The starting design was a 125-residue nanobody that sat with all three CDR loops against a largely helical face of a bacterial DUF1569 domain-containing protein. All structures and effects on binding described here were computed predictions, not measurements.

Target sequence: MPSLFDPKTRDAILDRIARLAPDCKPLWGRFTAPEMVCHVSCDLRQGLGELETAPPSGPLSHAPLNWLAIHVIPWPKGKGRSPPEFLATRPTTWEADVSRLRELIDRFADREPAAPWPPSRVFGRISGRSWGVMLHKHLDHHLRQFRV

Starting nanobody: EVQLVESGGGLVQPGGSLRLSCAASGFTLRHYRMSWVRQAPGKGLEWVATIRASTGYTYYVDSVKGRFTISRDNAKKSLYLQMNSLRAEDTAVYYCARTKIGIGGGGETIVIKHRGQGTLVTVSS

Predicted structure:
Amino acid sequence: MPSLFDPKTRDAILDRIARLAPDCKPLWGRFTAPEMVCHVSCDLRQGLGELETAPPSGPLSHAPLNWLAIHVIPWPKGKGRSPPEFLATRPTTWEADVSRLRELIDRFADREPAAPWPPSRVFGRISGRSWGVMLHKHLDHHLRQFRV
Amino acid sequence: EVQLVESGGGLVQPGGSLRLSCAASGFTLRHYRMSWVRQAPGKGLEWVATIRASTGYTYYVDSVKGRFTISRDNAKKSLYLQMNSLRAEDTAVYYCARTKIGIGGGGETIVIKHRGQGTLVTVSS
């Protein structure tokens, strides 16, 4: 499974972000492109310990379903609900929001995978390795949502 | 095999300038966070500057801000440290390094994954 810790995988994600336009319409769901950028940034901020969330809850927050959802099962389009913490950050300017997303991806990649990691609001306690796979999967899902 | 080879050190008077180079081989330079660290005589290692992999953002220890510039040339597989307005306290062996961020008891720590043998910079009248 691709991981955001892998440099080639990360380069591909960053190239796709560079092609994203602020007025691009989603293929599914109700996000605007600026809202999507803020949404994925929240998940990165949580992995970096920079976003306060409620304790993990829901069916995907425990093994083995969390591991299967991250490493095995494709994510369905337009089905799932974002935690409220991942929707609370509002767009500012396109340039600033995209610049922050790129910086968060860099800062994530700088972190040692064997170091301690916070729990995921959605997936509960997961390893740094699983964080890398999950964040790539989340970015890939939403970039596809916006045709990139 | 990962190799980092520093060069460009030497003797310089206070207020002078030097440019350090680091030849990198065995990996793609732009894929990794790269840092300069230094060790003054009788002291421990001190972090000096970092350039991030993807964004190329640069960060510096306060004592060198405005005087030192880290840069890289991915095509030449080289990392640089331009050192201006040198002071006696800049005297040290300078190392080029691939680094990660670890978490220690007091917060973030720098994890050196690879480094070179170093190049000596002496700032003296």
């Amino acid at each position: 499974m691709p991981s955001l810790f892998d440099p080639k995988t990360r380069d591909a994600i960053l190239d796709r972000i560079a092609r994203l336009a602020p007025d691009c319409k989603p293929l599914w769901g109700r996000f605007t492109a600026p809202e999507m950028v803020c949404h994925v940034s929240c998940d990165l901020r949580q992995g970096l310990g920079e976003l306060e969330t409620a304790p993990p809850s829901g069916p995907l927050s425990h093994a083995p379903l969390n591991w299967l959802a991250i490493h095995v099962i494709p994510w369905p389009k337009g089905k799932g609900r974002s935690p409220p913490e991942f929707l609370a950050t509002r767009p500012t300017t396109w340039e600033a929001d995209v610049s922050r997303l790129r910086e968060l991806i860099d800062r994530f990649a700088d972190r040692e995978p064997a170091a301690p990691w916070p729990p995921s609001r959605v997936f509960g306690r997961i390893s740094g390795r699983s964080w890398g796979v999950m964040l790539h999967k989340h970015l890939d899902h939403h970039l596809r949502q916006f045709r990139v | 095999e990962v190799q980092l080879v520093e060069s460009g050190g030497g003797l310089v008077q206070p207020g002078g300038s030097l440019r350090l180079s680091c030849a990198a081989s065995g990996f793609t330079l732009r894929h990794y966070r790269m840092s300069w660290v230094r060790q003054a005589p009788g002291k421990g290692l001190e972090w000096v500057a970092t350039i991030r992999a993807s964004t190329g953002y640069t960060y510096y220890v306060d004592s060198v801000k405005g005087r030192f510039t880290i840069s890289r040339d991915n095509a030449k597989k080289s990392l640089y440290l331009q050192m201006n307005s040198l002071r006696a306290e800049d005297t040290a062996v300078y190392y080029c390094a691939r680094t990660k961020i670890g978490i220690g008891g007091g917060g973030e720590t720098i994890v050196i994954k690879h480094r070179g043998q170093g190049t000596l910079v002496t700032v003296s009248s």

Residues are numbered sequentially along each chain, and swaps always refer to the nanobody. In CDR1, Arg30 and His31 engaged target Asp11, while Arg33 joined Arg52 of CDR2 in salt bridges to target Asp110. Also in CDR2, Ser54 and Thr55 hydrogen-bonded to target Asp106, and Tyr57 rested on target Glu103. CDR3 followed the target from Ala109 into the adjoining loop, where nanobody Lys113 paired with target Glu112. Each design was made from and compared with the best so far, called the reference.

## Design 1

Arg33Asp/Ile101Lys ranked far worse than the start and could not be placed reliably. An acid replaced the arginine paired with target Asp110, plausibly causing repulsion. However, Ile101 had also packed there, so either swap could have contributed.

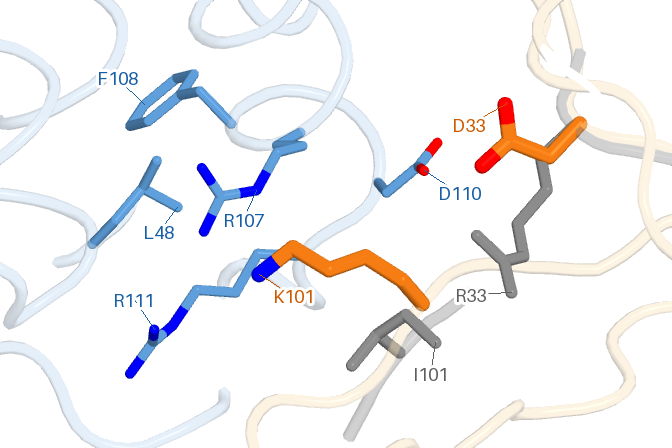
Arg33Asp/Ile101Lys overlaid on the reference pose near target Arg107 and Asp110, with old side chains gray, new ones orange and target residues blue. Each close-up shows one of several predicted models, with close polar atoms joined by dashes; the text follows the consensus of the predictions, so the two can differ.

## Design 2

Arg30Asn/Tyr57Lys was a better predicted binder and became the reference. Asn30 gave up the salt bridge to target Asp11, while Lys57 replaced aromatic packing on target Glu103 with a salt bridge. The new charge pair probably outweighed the lost one, although the swaps were not separated.

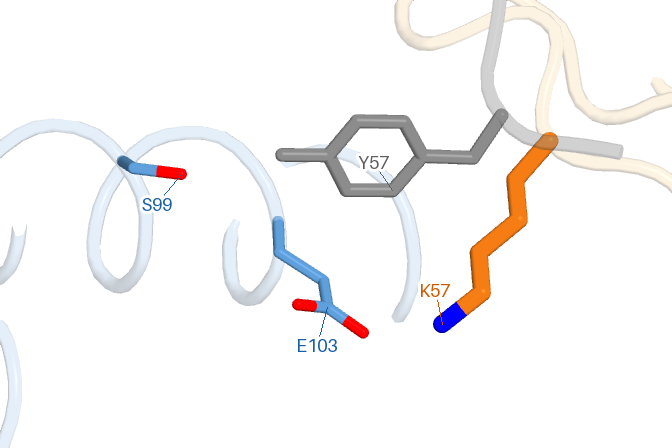
Tyr57Lys beside target Ser99 and Glu103.

## Design 3

With Ser54Trp/Lys100Arg/Gly102Lys/Ile103Glu, the modelled interface deteriorated sharply. Ser54 had bonded through its backbone to target Asp106, and the three CDR3 residues had lain along target Ala109 to Ala115. Added bulk may have interfered, but no dependable pose emerged to show it.

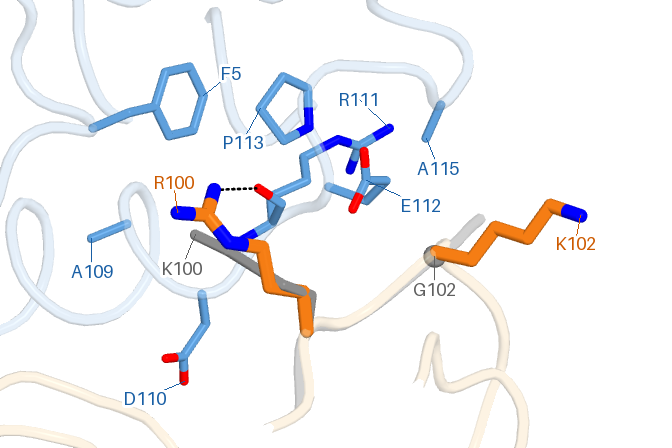
Lys100Arg/Gly102Lys near target Ala109, Glu112 and Ala115.

## Design 4

Lys57Tyr/Lys100Arg ranked worse. The restored tyrosine only grazed target Glu103, forfeiting the salt bridge, and nanobody Thr55 lost its backbone hydrogen bond to target Asp106. Arg100 gained contacts with target Arg111 and Pro113.

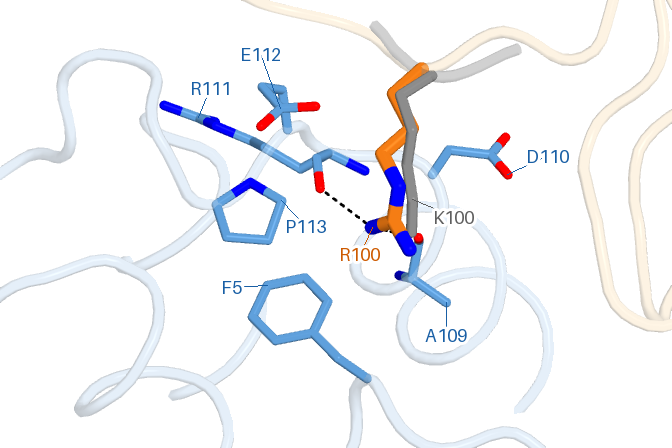
Lys100Arg beside target Ala109 to Pro113.

## Design 5

Lys100Arg alone gave a poorer predicted binder. Like lysine, arginine bonded to the backbone of target Ala109 and lay against target Asp110 to Glu112. It also bonded to the target's Arg111 backbone and reached its Pro113, so the contacts did not explain the decline.

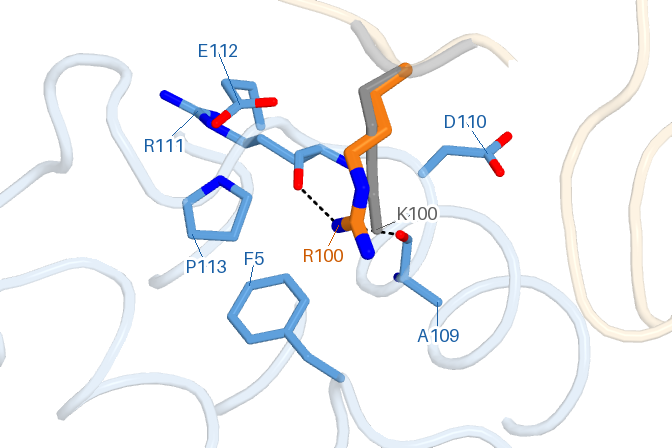
Lys100Arg with target Ala109, Arg111 and Pro113.

## Design 6

Arg33Ile/Thr55Phe was expected to be a much weaker binder, with no credible placement. The hydrophobic replacements could supply neither the salt bridge to target Asp110 nor the side-chain hydrogen bond to target Asp106, and probably suited this acidic patch poorly.

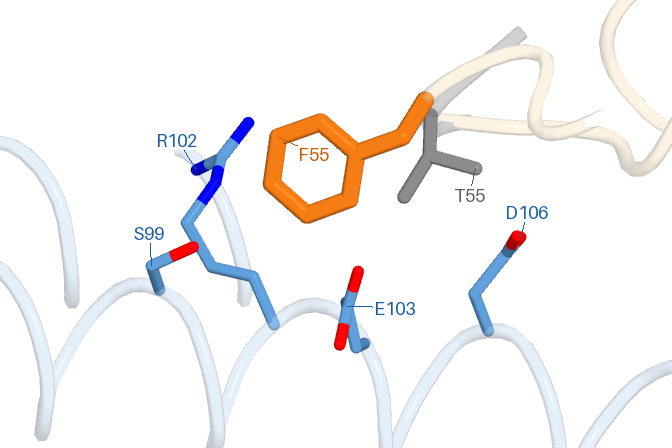
Thr55Phe near target Arg102, Glu103 and Asp106.

## Design 7

Ser54Asn/Lys100Tyr ranked worse. Asn54 lost the backbone hydrogen bond to target Asp106, and Tyr100 still packed against the target but no longer bonded to its Ala109. These losses apparently outweighed a new salt bridge between nanobody Arg52 and target Glu103.

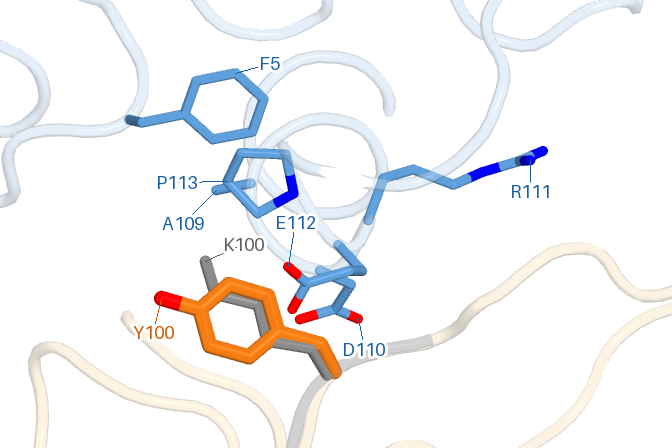
Lys100Tyr alongside target Ala109 to Pro113.

## Design 8

With Ala53Ser/Ser54Tyr/Thr58Lys/Ile101Glu, the modelled interface improved, and all four swaps were carried forward. In CDR2, Ser53 hydrogen-bonded to target Asp106 and Asp110, where alanine had made little contact. Tyr54 reached the hydrophobic target Leu14, while position 58 still had no lasting partner. Glu101 kept the backbone bonds to target Asp110 and Glu112 but lost isoleucine's packing, and nanobody Arg33 lost its salt bridge. The new CDR2 contacts offered a plausible explanation, but no single swap could be credited.

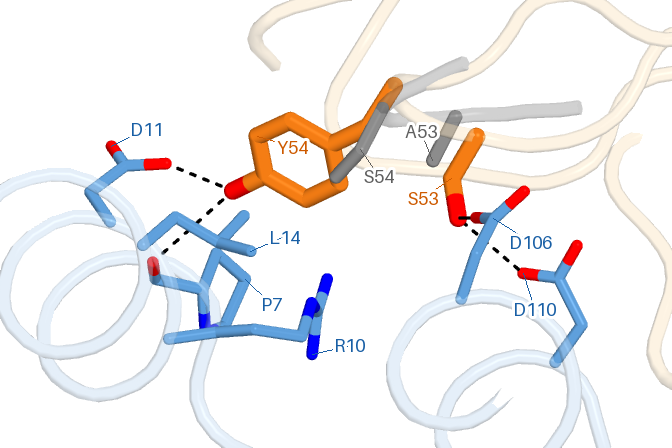
Ala53Ser/Ser54Tyr among target Arg10, Leu14, Asp106 and Asp110.

## Design 9

Lys100Arg, made on the new reference, ranked far worse and yielded no trustworthy pose. Lysine had still bonded to the backbone of target Ala109. This second decline suggested that positive charge was insufficient, and that the site favored lysine's compact amino group.

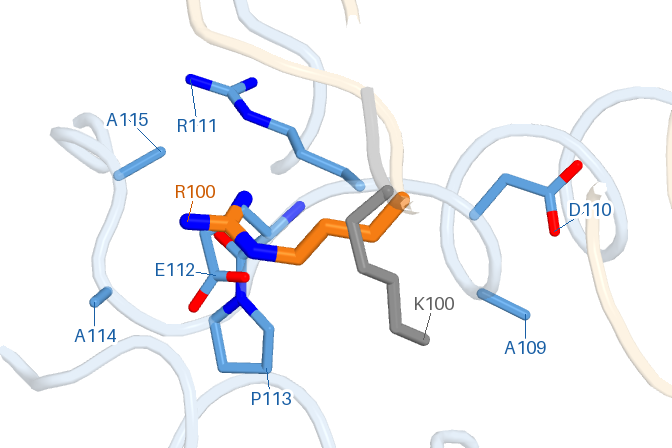
Lys100Arg overlaid on the reference pose near target Ala109 to Ala115.

## Design 10

Arg52His/Lys100Leu was a far poorer predicted binder, and its placement was uncertain. Histidine, shorter and mostly neutral, was unlikely to preserve the salt bridge to target Asp110, and leucine's side chain could not hydrogen-bond to target Ala109.

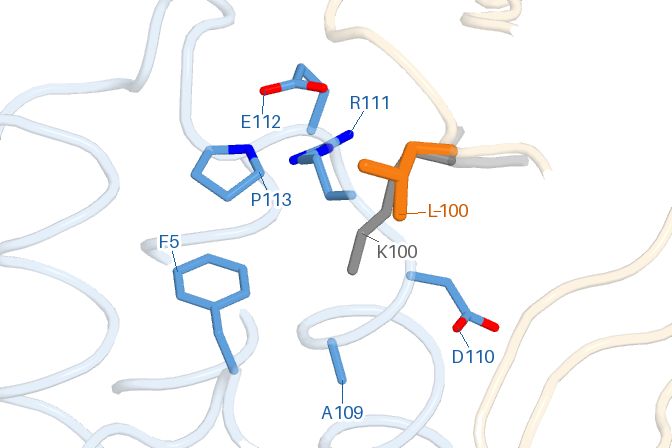
Lys100Leu beside target Ala109 to Pro113.

## Design 11

Thr55Lys ranked far worse, leaving no reliable pose. Threonine had packed against target Asp106 and hydrogen-bonded to it. Despite its complementary charge, lysine was probably too long to reproduce that close contact.

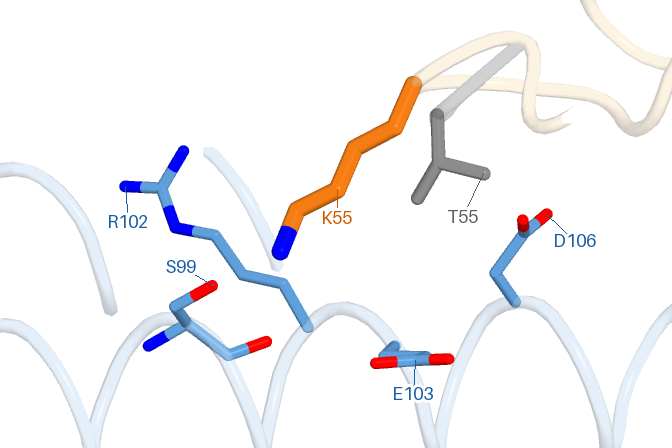
Thr55Lys overlaid on the reference pose near target Glu103 and Asp106.

## Design 12

Thr55Val was also expected to bind much more weakly and could not be positioned with confidence. Valine nearly matches threonine in shape but lacks its hydroxyl, which pointed to the hydrogen bond with target Asp106 as the important feature.

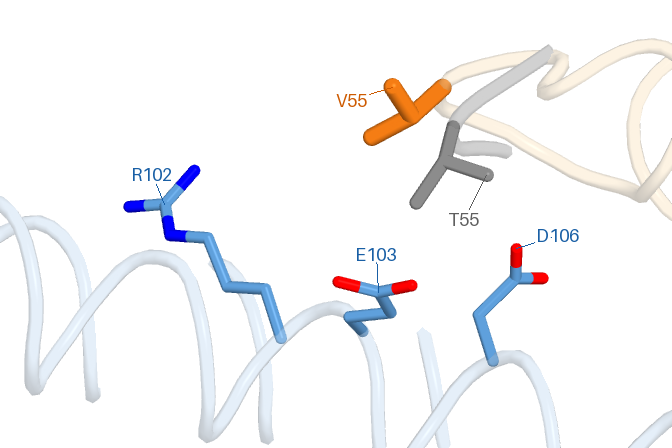
Thr55Val superimposed on the reference pose beside target Arg102 and Asp106.

## Design 13

After Arg33Glu, the modelled interface deteriorated severely, with no settled pose. Arg33 had still packed against target Asp110 even without a salt bridge, so glutamate presumably brought two negative charges together.

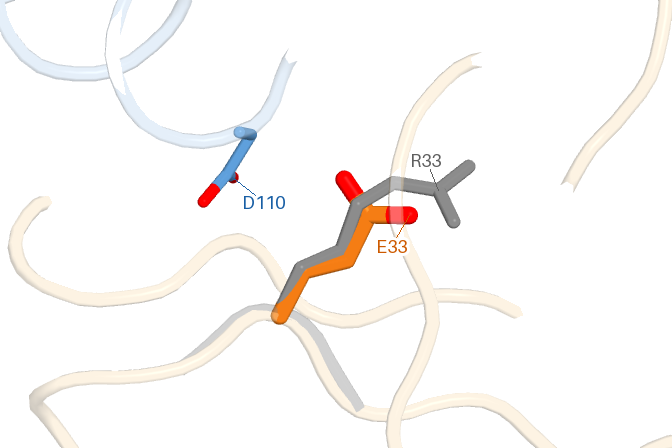
Arg33Glu overlaid on the reference pose beside target Asp110.

## Design 14

Tyr32Phe/Gly102Tyr ranked far worse and lacked a convincing pose. Tyr32 had only brushed target Pro7, and Gly102 had no consistent partner, so the contacts did not explain the result. Altered loop conformation was one possibility.

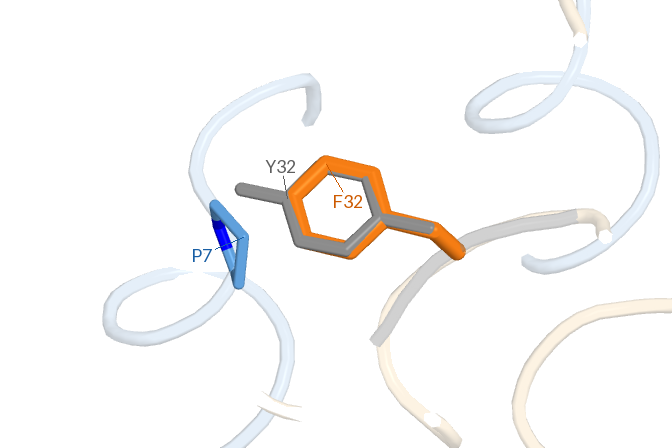
Tyr32Phe superimposed on the reference pose near target Pro7.

## Design 15

Ile103Thr ranked better and became the reference. In CDR3, isoleucine had packed against target Pro116, whereas threonine only skimmed target Arg111 and Pro116. A smaller, polar residue may have suited this edge of the interface, though the contacts gave no clear reason.

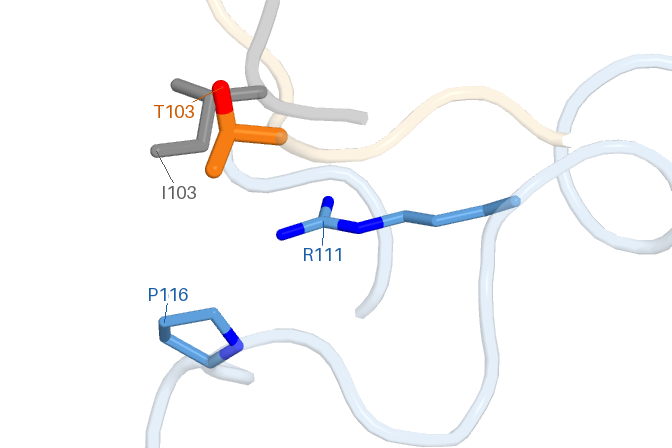
Ile103Thr near target Arg111 and Pro116.

## Design 16

His31Met produced a far poorer predicted binder. Methionine kept the packing on target Pro7 and the backbone bond to target Arg10, but merely rested against target Asp11, where histidine had hydrogen-bonded. Nanobody Ser53, Tyr54 and Thr55 also lost backbone hydrogen bonds, suggesting that His31 helped to seat CDR2.

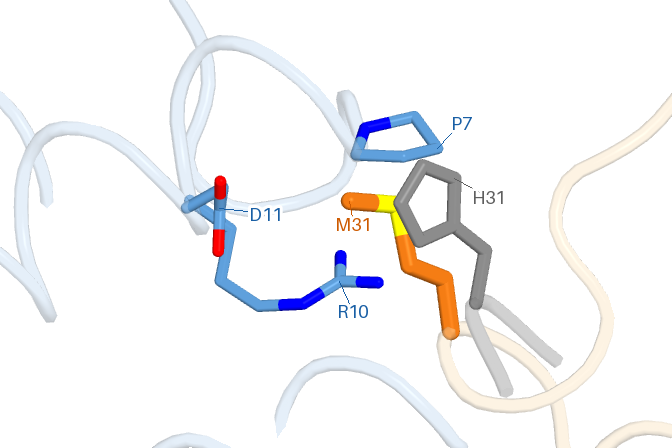
His31Met with target Pro7, Arg10 and Asp11.

## Design 17

His31Glu/Arg33Lys/Arg52Tyr/Gly102Trp ranked far worse, with no secure placement. It put an acid near target Asp11, replaced both arginines facing target Asp110 and added bulk to CDR3, any of which could have been responsible.

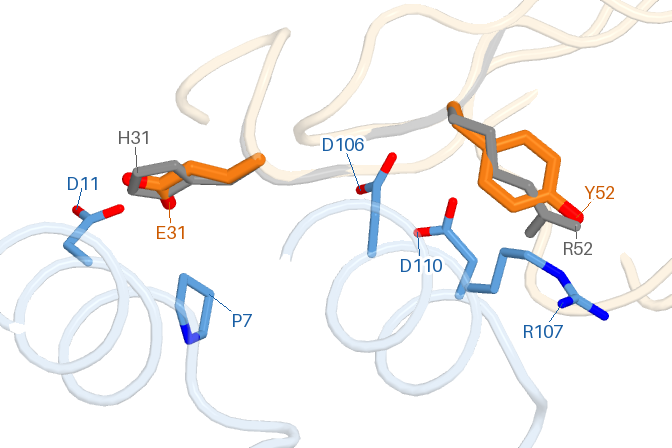
His31Glu/Arg52Tyr overlaid on the reference pose near target Asp11, Asp106 and Asp110.

## The final design

Design 15 was the best overall, carrying Arg30Asn/Ala53Ser/Ser54Tyr/Tyr57Lys/Thr58Lys/Ile101Glu/Ile103Thr. It ranked far better than the start, although its interface was predicted with only moderate confidence.

Final nanobody: EVQLVESGGGLVQPGGSLRLSCAASGFTLNHYRMSWVRQAPGKGLEWVATIRSYTGKKYYVDSVKGRFTISRDNAKKSLYLQMNSLRAEDTAVYYCARTKEGTGGGGETIVIKHRGQGTLVTVSS

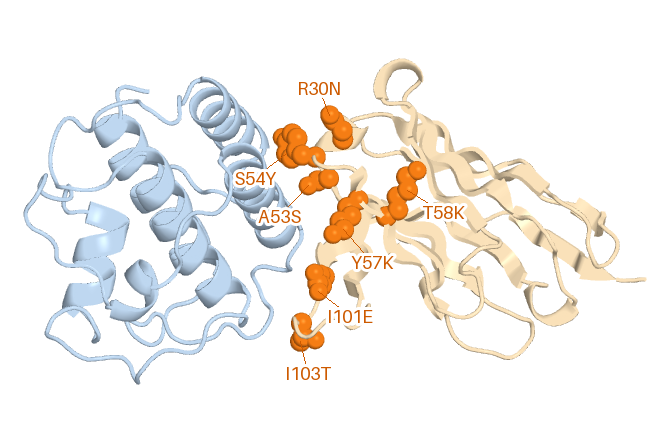
The final complex, with the target pale blue, the nanobody pale orange and side chains differing from the start as orange spheres.

The predictions favored a binder that met the target's acids with well-placed hydrogen-bond donors and positive charges: His31 for target Asp11, Lys57 for target Glu103, Ser53 and Thr55 for target Asp106, Arg33 and Arg52 for target Asp110, and Lys113 for target Glu112. Nanobody Tyr54 added aromatic packing on target Arg10 and Leu14, while Lys100 and the main chain of residue 101 held the target's backbone.

Single swaps most directly supported histidine at 31, threonine at 55 and 103, and lysine at 100. The benefits of Ser53, Tyr54 and Lys57 were inferred from combined swaps, and Lys113 was never varied. The predictions disfavored an acid at 33, hydrophobic replacements for the donors at 31 and 55, and even the seemingly conservative arginine at 100.